# Mutating an antibody Fv against ribosomal protein eL24

The target is large ribosomal subunit protein eL24 from Methanopyrus kandleri.

Target sequence: MPDVRRCDFCGRIIEPGTGKMFVKNDGTILWFCSSKCERNMLKLGRDPKKVRWTEKHREFMAEQRGEL

Starting Fv: VH: QVQLVESGGGVVRPGRSLRLSCAASGFTFSSYDMNWVRQAPGKGLEWVAYIYYDGDLKYYRDSVKGRFTISRDDSKNTLYLQMNSLRTEDTAVYYCARETYLLFGTIFRVYMIDVWGLGTTVTVSS VL: DIVMTQSPLSLSVTPGEPASISCRSSQSLVNFFGKNLLDWYLQKPGHSPQLLIYLVSNRVSGVPDRFSGSGSGTEYTLKISRVEAEDVGVYYCMQNWDDQSTFGQGTKLEIK

Modelled complex:
């Protein structure tokens, strides 16, 4: 079964053979669906749950309302 | 010796266009985010535009959105600023600026503008 | 836009005396990792700007230890413990928190 990769910032599914890879100092890997997500995480250090356009934000807000 | 050299400045009338170039040398240009920063005569620094290292992400100050376009050609080690519909308030020295990073922890990168060009002068007057 | 407000805008200091420059942001510059995304630049007369301090308090290599930065949230300070003639120029704070970076107005430092 092929592994499903999700963007480590926004949570969106990354199509196999696409996306941007970042290798941490300890050898673990982050995947990003776009340059925007890469920049938000690596450069700006934004909290995905507080960024309104991410799937992680949508899930967080739904949990706060009791909808999940 | 890291170096940035701007060119393409000049004197133009309002409504005209100019294209600025910034020739980069002494570093791997394709690995760095780049900025344009301007300074009107006798005034302070004003950030203008930014381009991500891969060229896929660009940001502009509001007063230039829709008029200015930042771009890069990594095969020529050159940053560009296409300036259309120029206004008198665009009169300034334009600096090309490299943004570098240092690693902080396992993931967060500290970004800073570390290298500036000498600037090229744009004068927009009737 | 995040507005960066510096004070004073001009400062005249006797050599050997301290100087202090403040910078206030219109919103917090703290990111998810608890870091304050604020840098300081110096533009000496007739020169391009140069990076002086990054992330509030970290001196760039070659910057004397008489320069120090502090602050958090919305308020930041650059201090020079003993001003020397080579310190003359215009000092700018800049935020890197937003997609659009912004500079303060600048603080001109002169020797009296």
């Amino acid at each position: 079964m092929p592994d499903v990769r999700r963007c480590d910032f926004c949570g969106r599914i990354i199509e196999p053979g696409t996306g941007k890879m970042f290798v941490k100092n300890d050898g673990t890997i982050l995947w990003f669906c776009s340059s925007k997500c890469e920049r938000n995480m690596l450069k700006l250090g934004r909290d995905p749950k507080k960024v309104r356009w991410t799937e992680k934000h949508r899930e967080f807000m739904a949990e706060q309302r009791g909808e999940l | 010796q890291v170096q940035l050299v701007e060119s393409g400045g000049g004197v133009v009338r309002p409504g005209r266009s100019l294209r600025l170039s910034c020739a980069a040398s002494g570093f791997t240009f394709s690995s760095y985010d780049m900025n344009w920063v301007r300074q009107a005569p006798g005034k302070g620094l004003e950030w203008v535009a930014y381009i991500y290292y891969d060229g896929d992400l660009k940001y502009y100050r509001d007063s230039v959105k829709g008029r200015f376009t930042i771009s890069r050609d990594d095969s020529k080690n050159t940053l560009y600023l296409q300036m259309n519909s120029l206004r008198t308030e665009d009169t300034a020295v334009y600096y090309c600026a490299r943004e570098t990073y240092l690693l902080f922890g396992t993931i967060f990168r500290v970004y800073m503008i570390d290298v500036w060009g000498l600037g090229t002068t744009v004068t927009v007057s009737s | 836009d995040i507005v960066m407000t510096q004070s004073p805008l001009s400062l005249s200091v006797t050599p050997g005396e301290p100087a202090s420059i403040s910078c206030r942001s219109s919103q917090s510059l703290v990111n998810f990792f608890g870091k304050n995304l604020l840098d300081w630049y110096l533009q000496k007369p007739g020169h391009s700007p140069q990076l002086l301090i990054y992330l509030v308090s970290n001196r760039v290599s070659g910057v004397p230890d008489r320069f120090s930065g502090s602050g958090s949230g919305t308020e930041y300070t650059l201090k020079i413990s003993r001003v020397e003639a080579e310190d003359v120029g215009v000092y700018y704070c800049m935020q890197n928190w937003d997609d659009q970076s912004t500079f303060g107005q600048g603080t001109k430092l002169e020797i009296k």

All structures and binding outcomes here are predicted, not measured.

## H:R109→F, L:N31→Y, L:F32→V

Against the starting Fv, our first reference, H:R109→F with L:N31→Y and L:F32→V is predicted to bind far more weakly. (H: and L: mark the antibody's heavy and light chains, target residues have no prefix, and each chain is numbered sequentially.)

The original residues hydrogen-bond to the target backbone at L42, L44 and G45, respectively. The mutant has no reliable pose, so the damage cannot be traced to one contact.

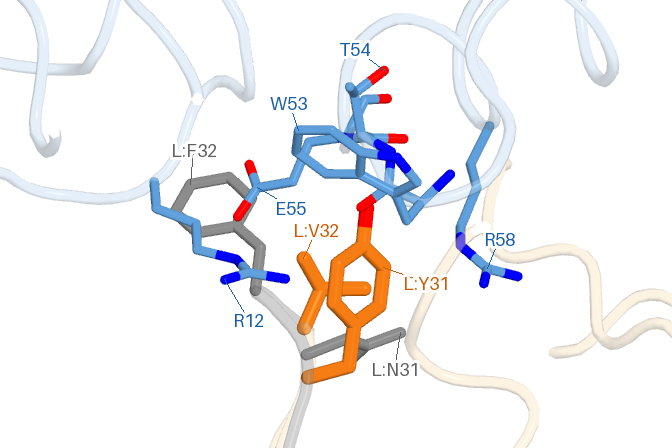
L:N31→Y and L:F32→V near target R12, W53 and E55 (blue), with the old binder overlaid on the new pose, old side chains gray and new ones orange. Each close-up shows one of several predicted models, with close polar atoms joined by dashes; a bond that most other predictions lack is treated as absent in the text.

## L:F32→E, L:W97→D, L:D98→E, L:D99→W

These four mutations destabilize the modelled complex. In the reference, L:F32 and L:W97 rest against R46, L:D99 pairs with R39, and L:D98 is peripheral. The new placement is uncertain, but trading two aromatic rings for acids plausibly costs packing.

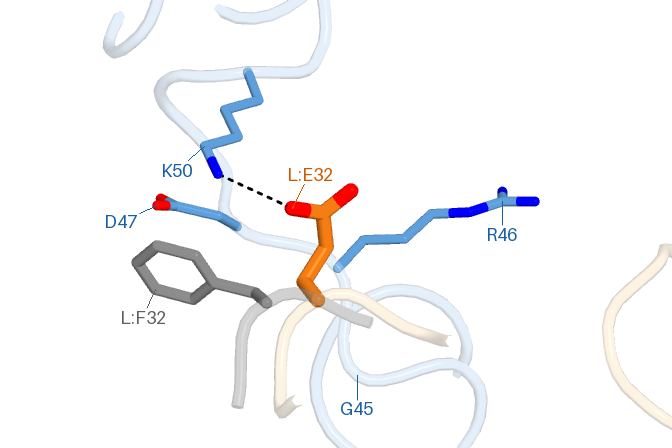
L:F32→E beside target G45, R46 and D47.

## H:D56→Q, L:F32→R

The H:D56→Q, L:F32→R design shows essentially unchanged predicted binding. Either residue at H:56 only grazes S35. L:R32 keeps the backbone hydrogen bond to G45 and still lies along R46 and D47, suggesting that this position does not need a ring.

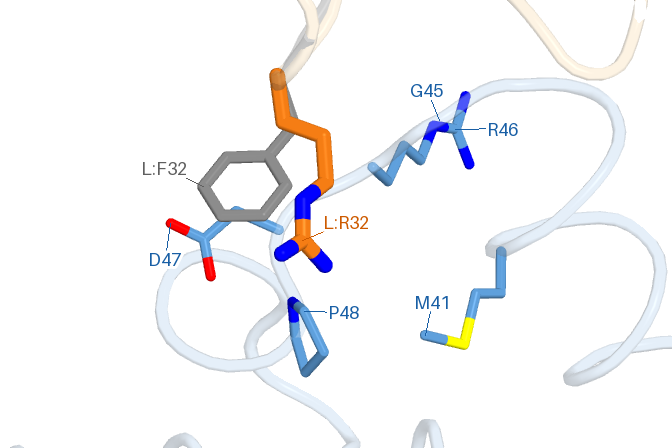
L:F32→R beside target G45, R46 and D47.

## H:Y59→W, L:D99→W

After H:Y59→W and L:D99→W, the antibody is expected to hold on about as tightly as the reference. H:W59 loses the tyrosine's contact with R39, while L:W99 trades a salt bridge to R39 for packing against K36, R39 and L44. The added surface may offset the losses.

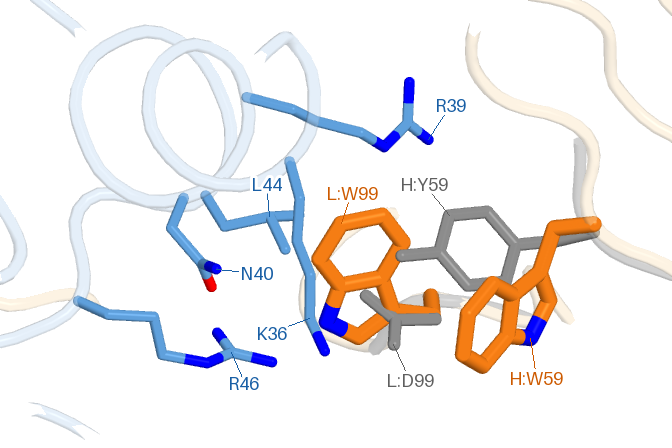
L:D99→W and H:Y59→W near target K36, R39 and L44.

## H:D54→W, H:L57→N, L:N96→M, L:D99→E

Versus the reference, this quartet is predicted to bind far worse. No dependable pose emerges. H:D54 normally engages K20 and S35, and H:L57 covers S35, K36 and R39 on the target helix. Losing that charge and hydrophobic cover could hurt, though the light-chain mutations may also contribute.

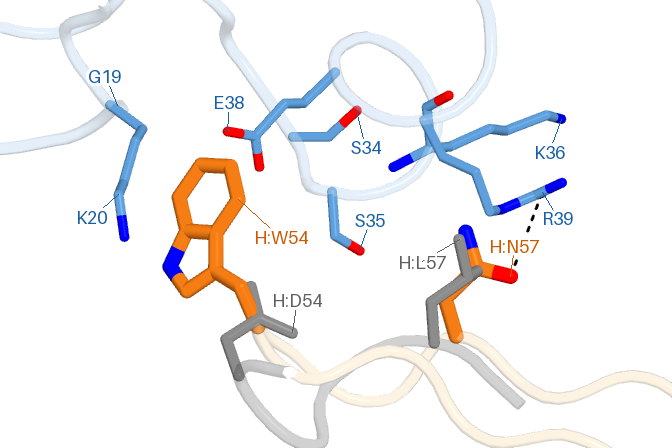
H:D54→W and H:L57→N near target K20, S35, K36 and R39.

## H:Y50→E, H:I107→Y

In the modelled complex, H:Y50→E with H:I107→Y binds far more favorably, and this design becomes the reference.

H:E50 replaces hydrogen bonds to R39 and K43 with salt bridges, matching an acid to the helix's positive face. The larger H:Y107 keeps the contacts with L30, M41 and L42 and also reaches F22 and K24. Either change, or both, could supply the gain.

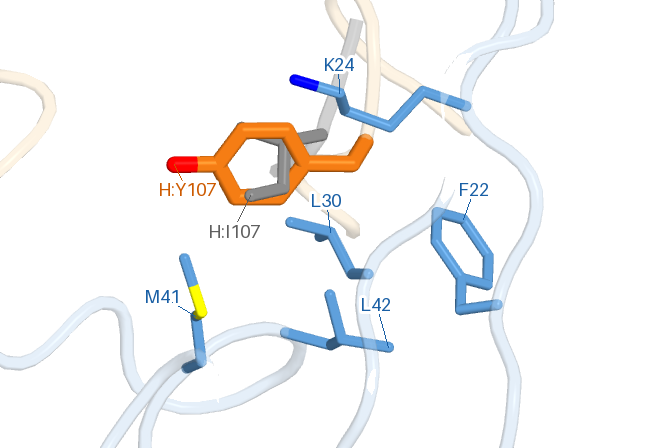
H:I107→Y among target F22, K24, L30, M41 and L42.

## H:Y53→Q, H:E99→A, H:T106→Q, L:F32→R

Against the reference, predicted binding with these four mutations is far weaker. The antibody cannot be placed with confidence. L:F32→R was tolerated earlier, so suspicion falls on the heavy chain, where H:E99 pairs with K43, H:Y53 bonds to K20 and E38, and H:T106 meets K24 and N25.

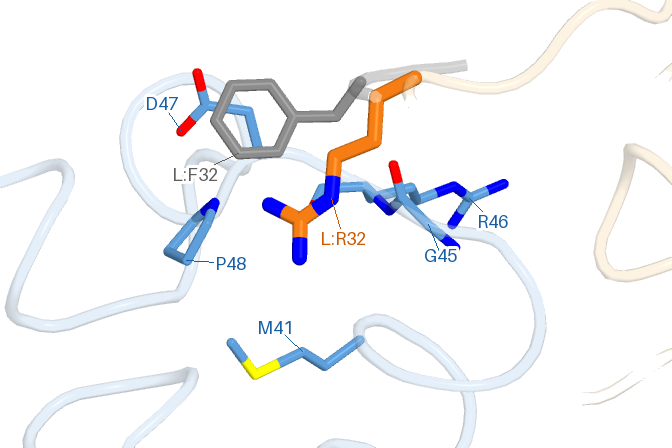
L:F32→R near target M41, G45, R46 and D47.

## H:Y52→A, H:Y53→D, H:Y107→I, L:F32→G

Together, these mutations stabilize the predicted complex, and all four carry forward into a new reference.

H:A52 gives up the tyrosine's packing along the helix, and H:I107 covers only L30 and L42. H:D53 turns a hydrogen bond with K20 into a salt bridge, while flexible L:G32 bonds to the backbone of L44 instead of G45. Meanwhile, H:D33 and H:E99 join H:E50 around R39, with H:D33 and H:E50 releasing K43. Smaller side chains may let the interface settle into better charge pairing.

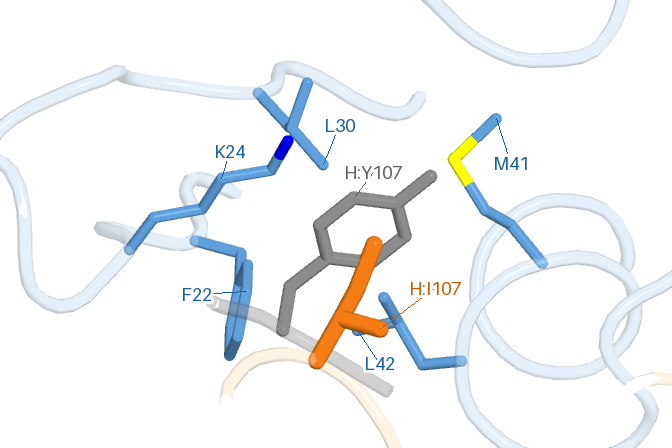
H:Y107→I among target F22, K24, L30 and L42.

## H:D53→W, H:L103→H, H:I107→L, H:F108→V

This design shows sharply reduced predicted binding. H:W53 touches K20 but cannot form the salt bridge. H:H103 stays on F22, H:L107 loses L30, and the short H:V108 no longer rests against K43. Poorer charge pairing and thinner packing probably add up.

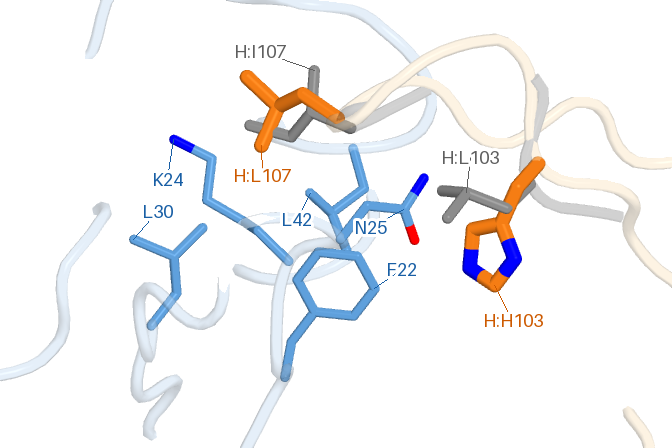
H:I107→L and H:L103→H near target F22, L30 and L42.

## H:E50→Y, H:T106→S, H:F108→Y

After H:E50→Y, H:T106→S and H:F108→Y, the computed grip is about as tight as the reference's. H:Y50 replaces the R39 salt bridge with a hydrogen bond and packing, apparently a fair exchange. H:S106 remains at the margin, and H:Y108 keeps a ring against K43.

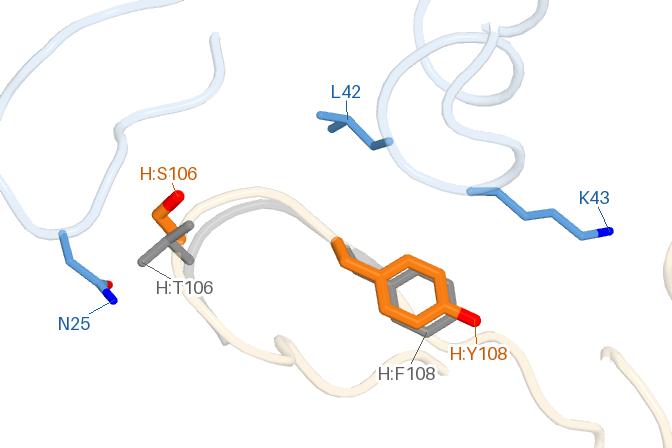
H:T106→S and H:F108→Y near target N25, L42 and K43.

## H:E50→Y, H:D54→S, H:L103→D, H:R109→L

Versus the reference, this combination is predicted to bind worse. H:Y50 still engages R39, H:S54 still bonds to S35, and H:D103 leaves F22 for N25 and a salt bridge with K24. H:L109 keeps the backbone bond to L42 but loses the E38 salt bridge, and H:F108 slips off K43. These losses may outweigh the new polar contacts.

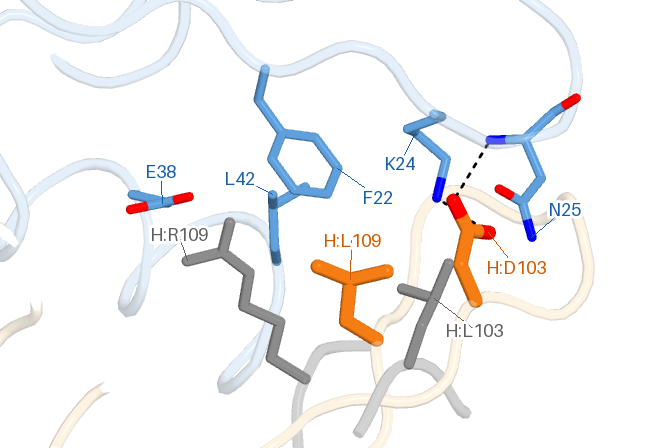
H:R109→L and H:L103→D near target F22, K24, E38 and L42.

## H:T106→Q, H:Y111→E, L:G32→Q

In the model, H:T106→Q with H:Y111→E and L:G32→Q binds far less favorably than the reference. Its pose is too uncertain to interpret. H:T106 has little contact to lose, so likelier causes are removing the H:Y111 ring from K43 or adding bulk where L:G32 meets the L44 backbone.

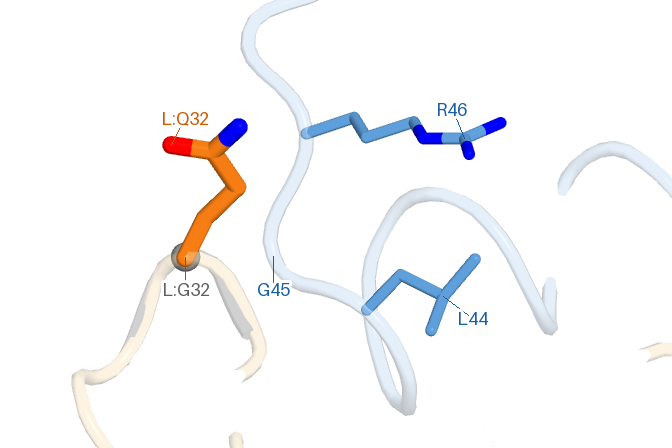
L:G32→Q beside target L44, G45 and R46.

## H:E50→Y, L:F33→Y, L:N96→H

Against the reference, H:E50→Y with L:F33→Y and L:N96→H is slightly stronger in predicted binding, and it becomes the new reference.

L:Y33 stays against G45 while its added hydroxyl can reach the M41 backbone. L:H96 keeps a backbone bond to K43 and swaps a side-chain hydrogen bond for packing. H:Y50 again bonds to and lies against R39. The small gain cannot be assigned to any one mutation.

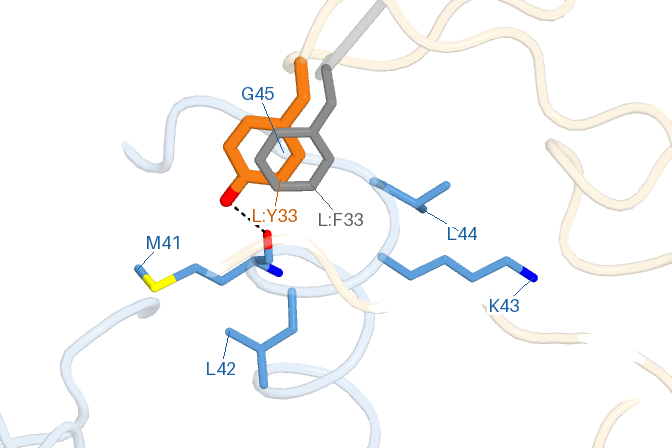
L:F33→Y beside target M41, L42 and G45.

## L:H96→N, L:W97→L

L:H96→N with L:W97→L leaves the modelled complex about as stable as before. L:N96 recovers its side-chain hydrogen bond to K43, so either residue seems to serve. L:W97 by now only brushes L44 and R46, which may be why leucine can replace it.

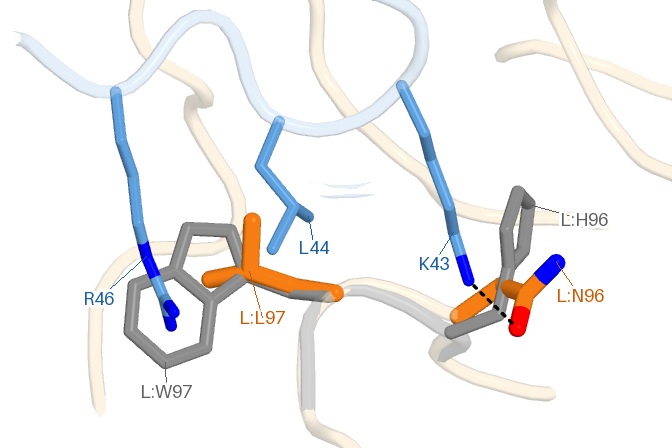
L:H96→N and L:W97→L near target K43, L44 and R46.

## H:F108→Y, H:R109→Y

The H:F108→Y, H:R109→Y design shows greatly reduced predicted binding. H:Y109 lies against F22, losing both the E38 salt bridge and the backbone bond to L42, and H:Y108 comes away from K43. Because H:F108→Y was tolerated in an earlier combination, losing the arginine is the likelier cause.

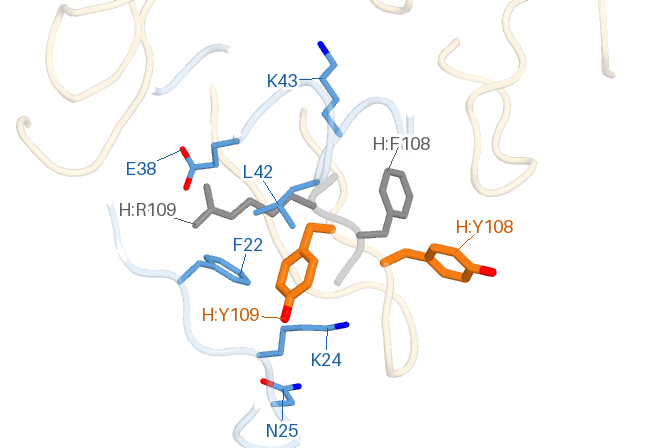
H:R109→Y and H:F108→Y near target F22, E38, L42 and K43.

## H:L103→E, H:T106→S, L:Y33→F, L:H96→N

After these four mutations, the antibody is predicted to hold on about as tightly as the reference. H:E103 largely withdraws from F22, H:S106 stays peripheral, L:F33 loses the M41 hydrogen bond, and L:N96 still engages K43. Neither lost contact appears essential.

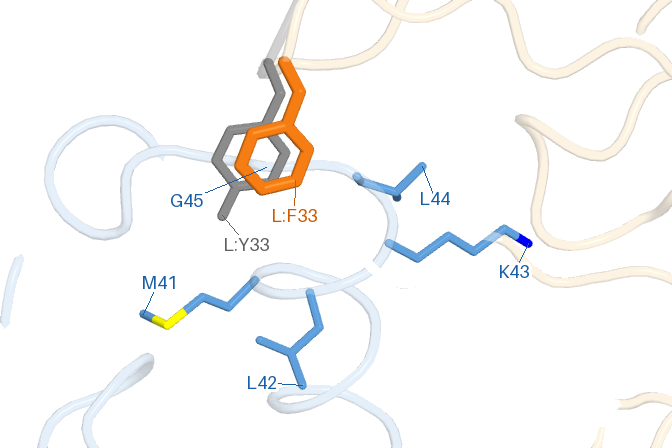
L:Y33→F beside target M41 and G45.

## H:D53→S, L:Y33→F, L:W97→L

Versus the reference, H:D53→S with L:Y33→F and L:W97→L is computed to bind about equally well. L:F33 trades the M41 bond for contact with L42, and L:L97 remains marginal. H:S53 loses the K20 salt bridge, perhaps cheaply because neighboring H:D54 also pairs with that lysine.

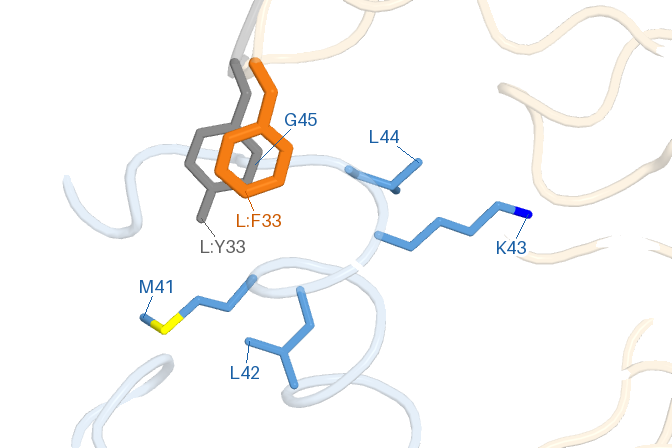
L:Y33→F beside target M41, L42 and G45.

## H:L103→Y, H:T106→E, H:Y111→D

In the modelled complex, H:L103→Y with H:T106→E and H:Y111→D binds less favorably than the reference. H:Y103 stays on F22, and H:D111 replaces packing against K43 with a salt bridge. However, H:E106 sits near the like-charged D26, and H:D33 and H:Y50 both let go of R39. The new ion pair apparently cannot cover those costs.

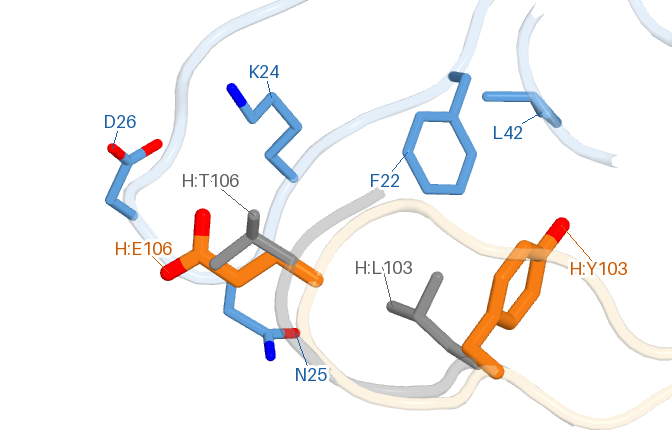
H:T106→E and H:L103→Y near target F22, N25 and D26.

## What eL24 wants from a binder

The best design overall is the reference established by H:E50→Y, L:F33→Y and L:N96→H. It differs from the start by H:Y52→A, H:Y53→D, L:F32→G, L:F33→Y and L:N96→H, since H:50 and H:107 have returned to their original residues. It is predicted to bind far better than the start, with moderate confidence in the interface.

Its sequence: VH: QVQLVESGGGVVRPGRSLRLSCAASGFTFSSYDMNWVRQAPGKGLEWVAYIADDGDLKYYRDSVKGRFTISRDDSKNTLYLQMNSLRTEDTAVYYCARETYLLFGTIFRVYMIDVWGLGTTVTVSS VL: DIVMTQSPLSLSVTPGEPASISCRSSQSLVNGYGKNLLDWYLQKPGHSPQLLIYLVSNRVSGVPDRFSGSGSGTEYTLKISRVEAEDVGVYYCMQHWDDQSTFGQGTKLEIK

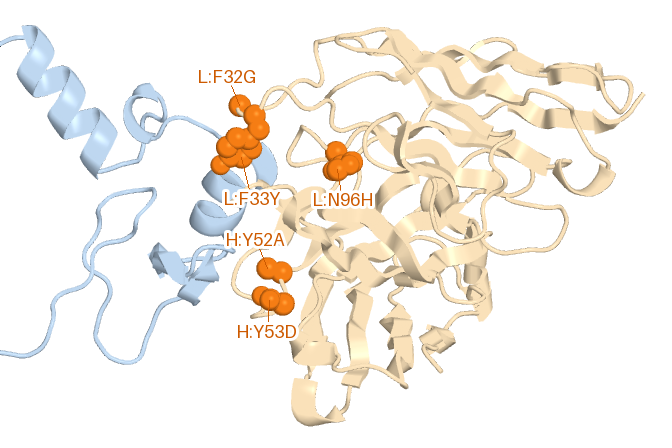
The whole complex, with the target pale blue, the binder pale orange and side chains that differ from the start as orange spheres.

The predictions favor acids facing the target's basic residues: H:D33 and H:E99 at R39, supported by tyrosine or glutamate at H:50, and at least one aspartate at H:53 or H:54 for K20. They also favor arginine at H:109, which pairs with E38 and bonds to the L42 backbone.

Around those charges, the models favor hydrophobic cover, with H:L57 on the helix, isoleucine or tyrosine at H:107 over L30 and L42, and rings at H:108 and H:111 against K43. In the light chain, L:N31, a small L:G32 and an aromatic L:33 follow the target backbone from M41 to G45.

Designs that replace H:R109, put an acid at H:111 or bring one close to D26 all fare worse, while L:96 and L:97 tolerate some variation. Every design changes several residues at once, so these preferences remain inferences from combinations.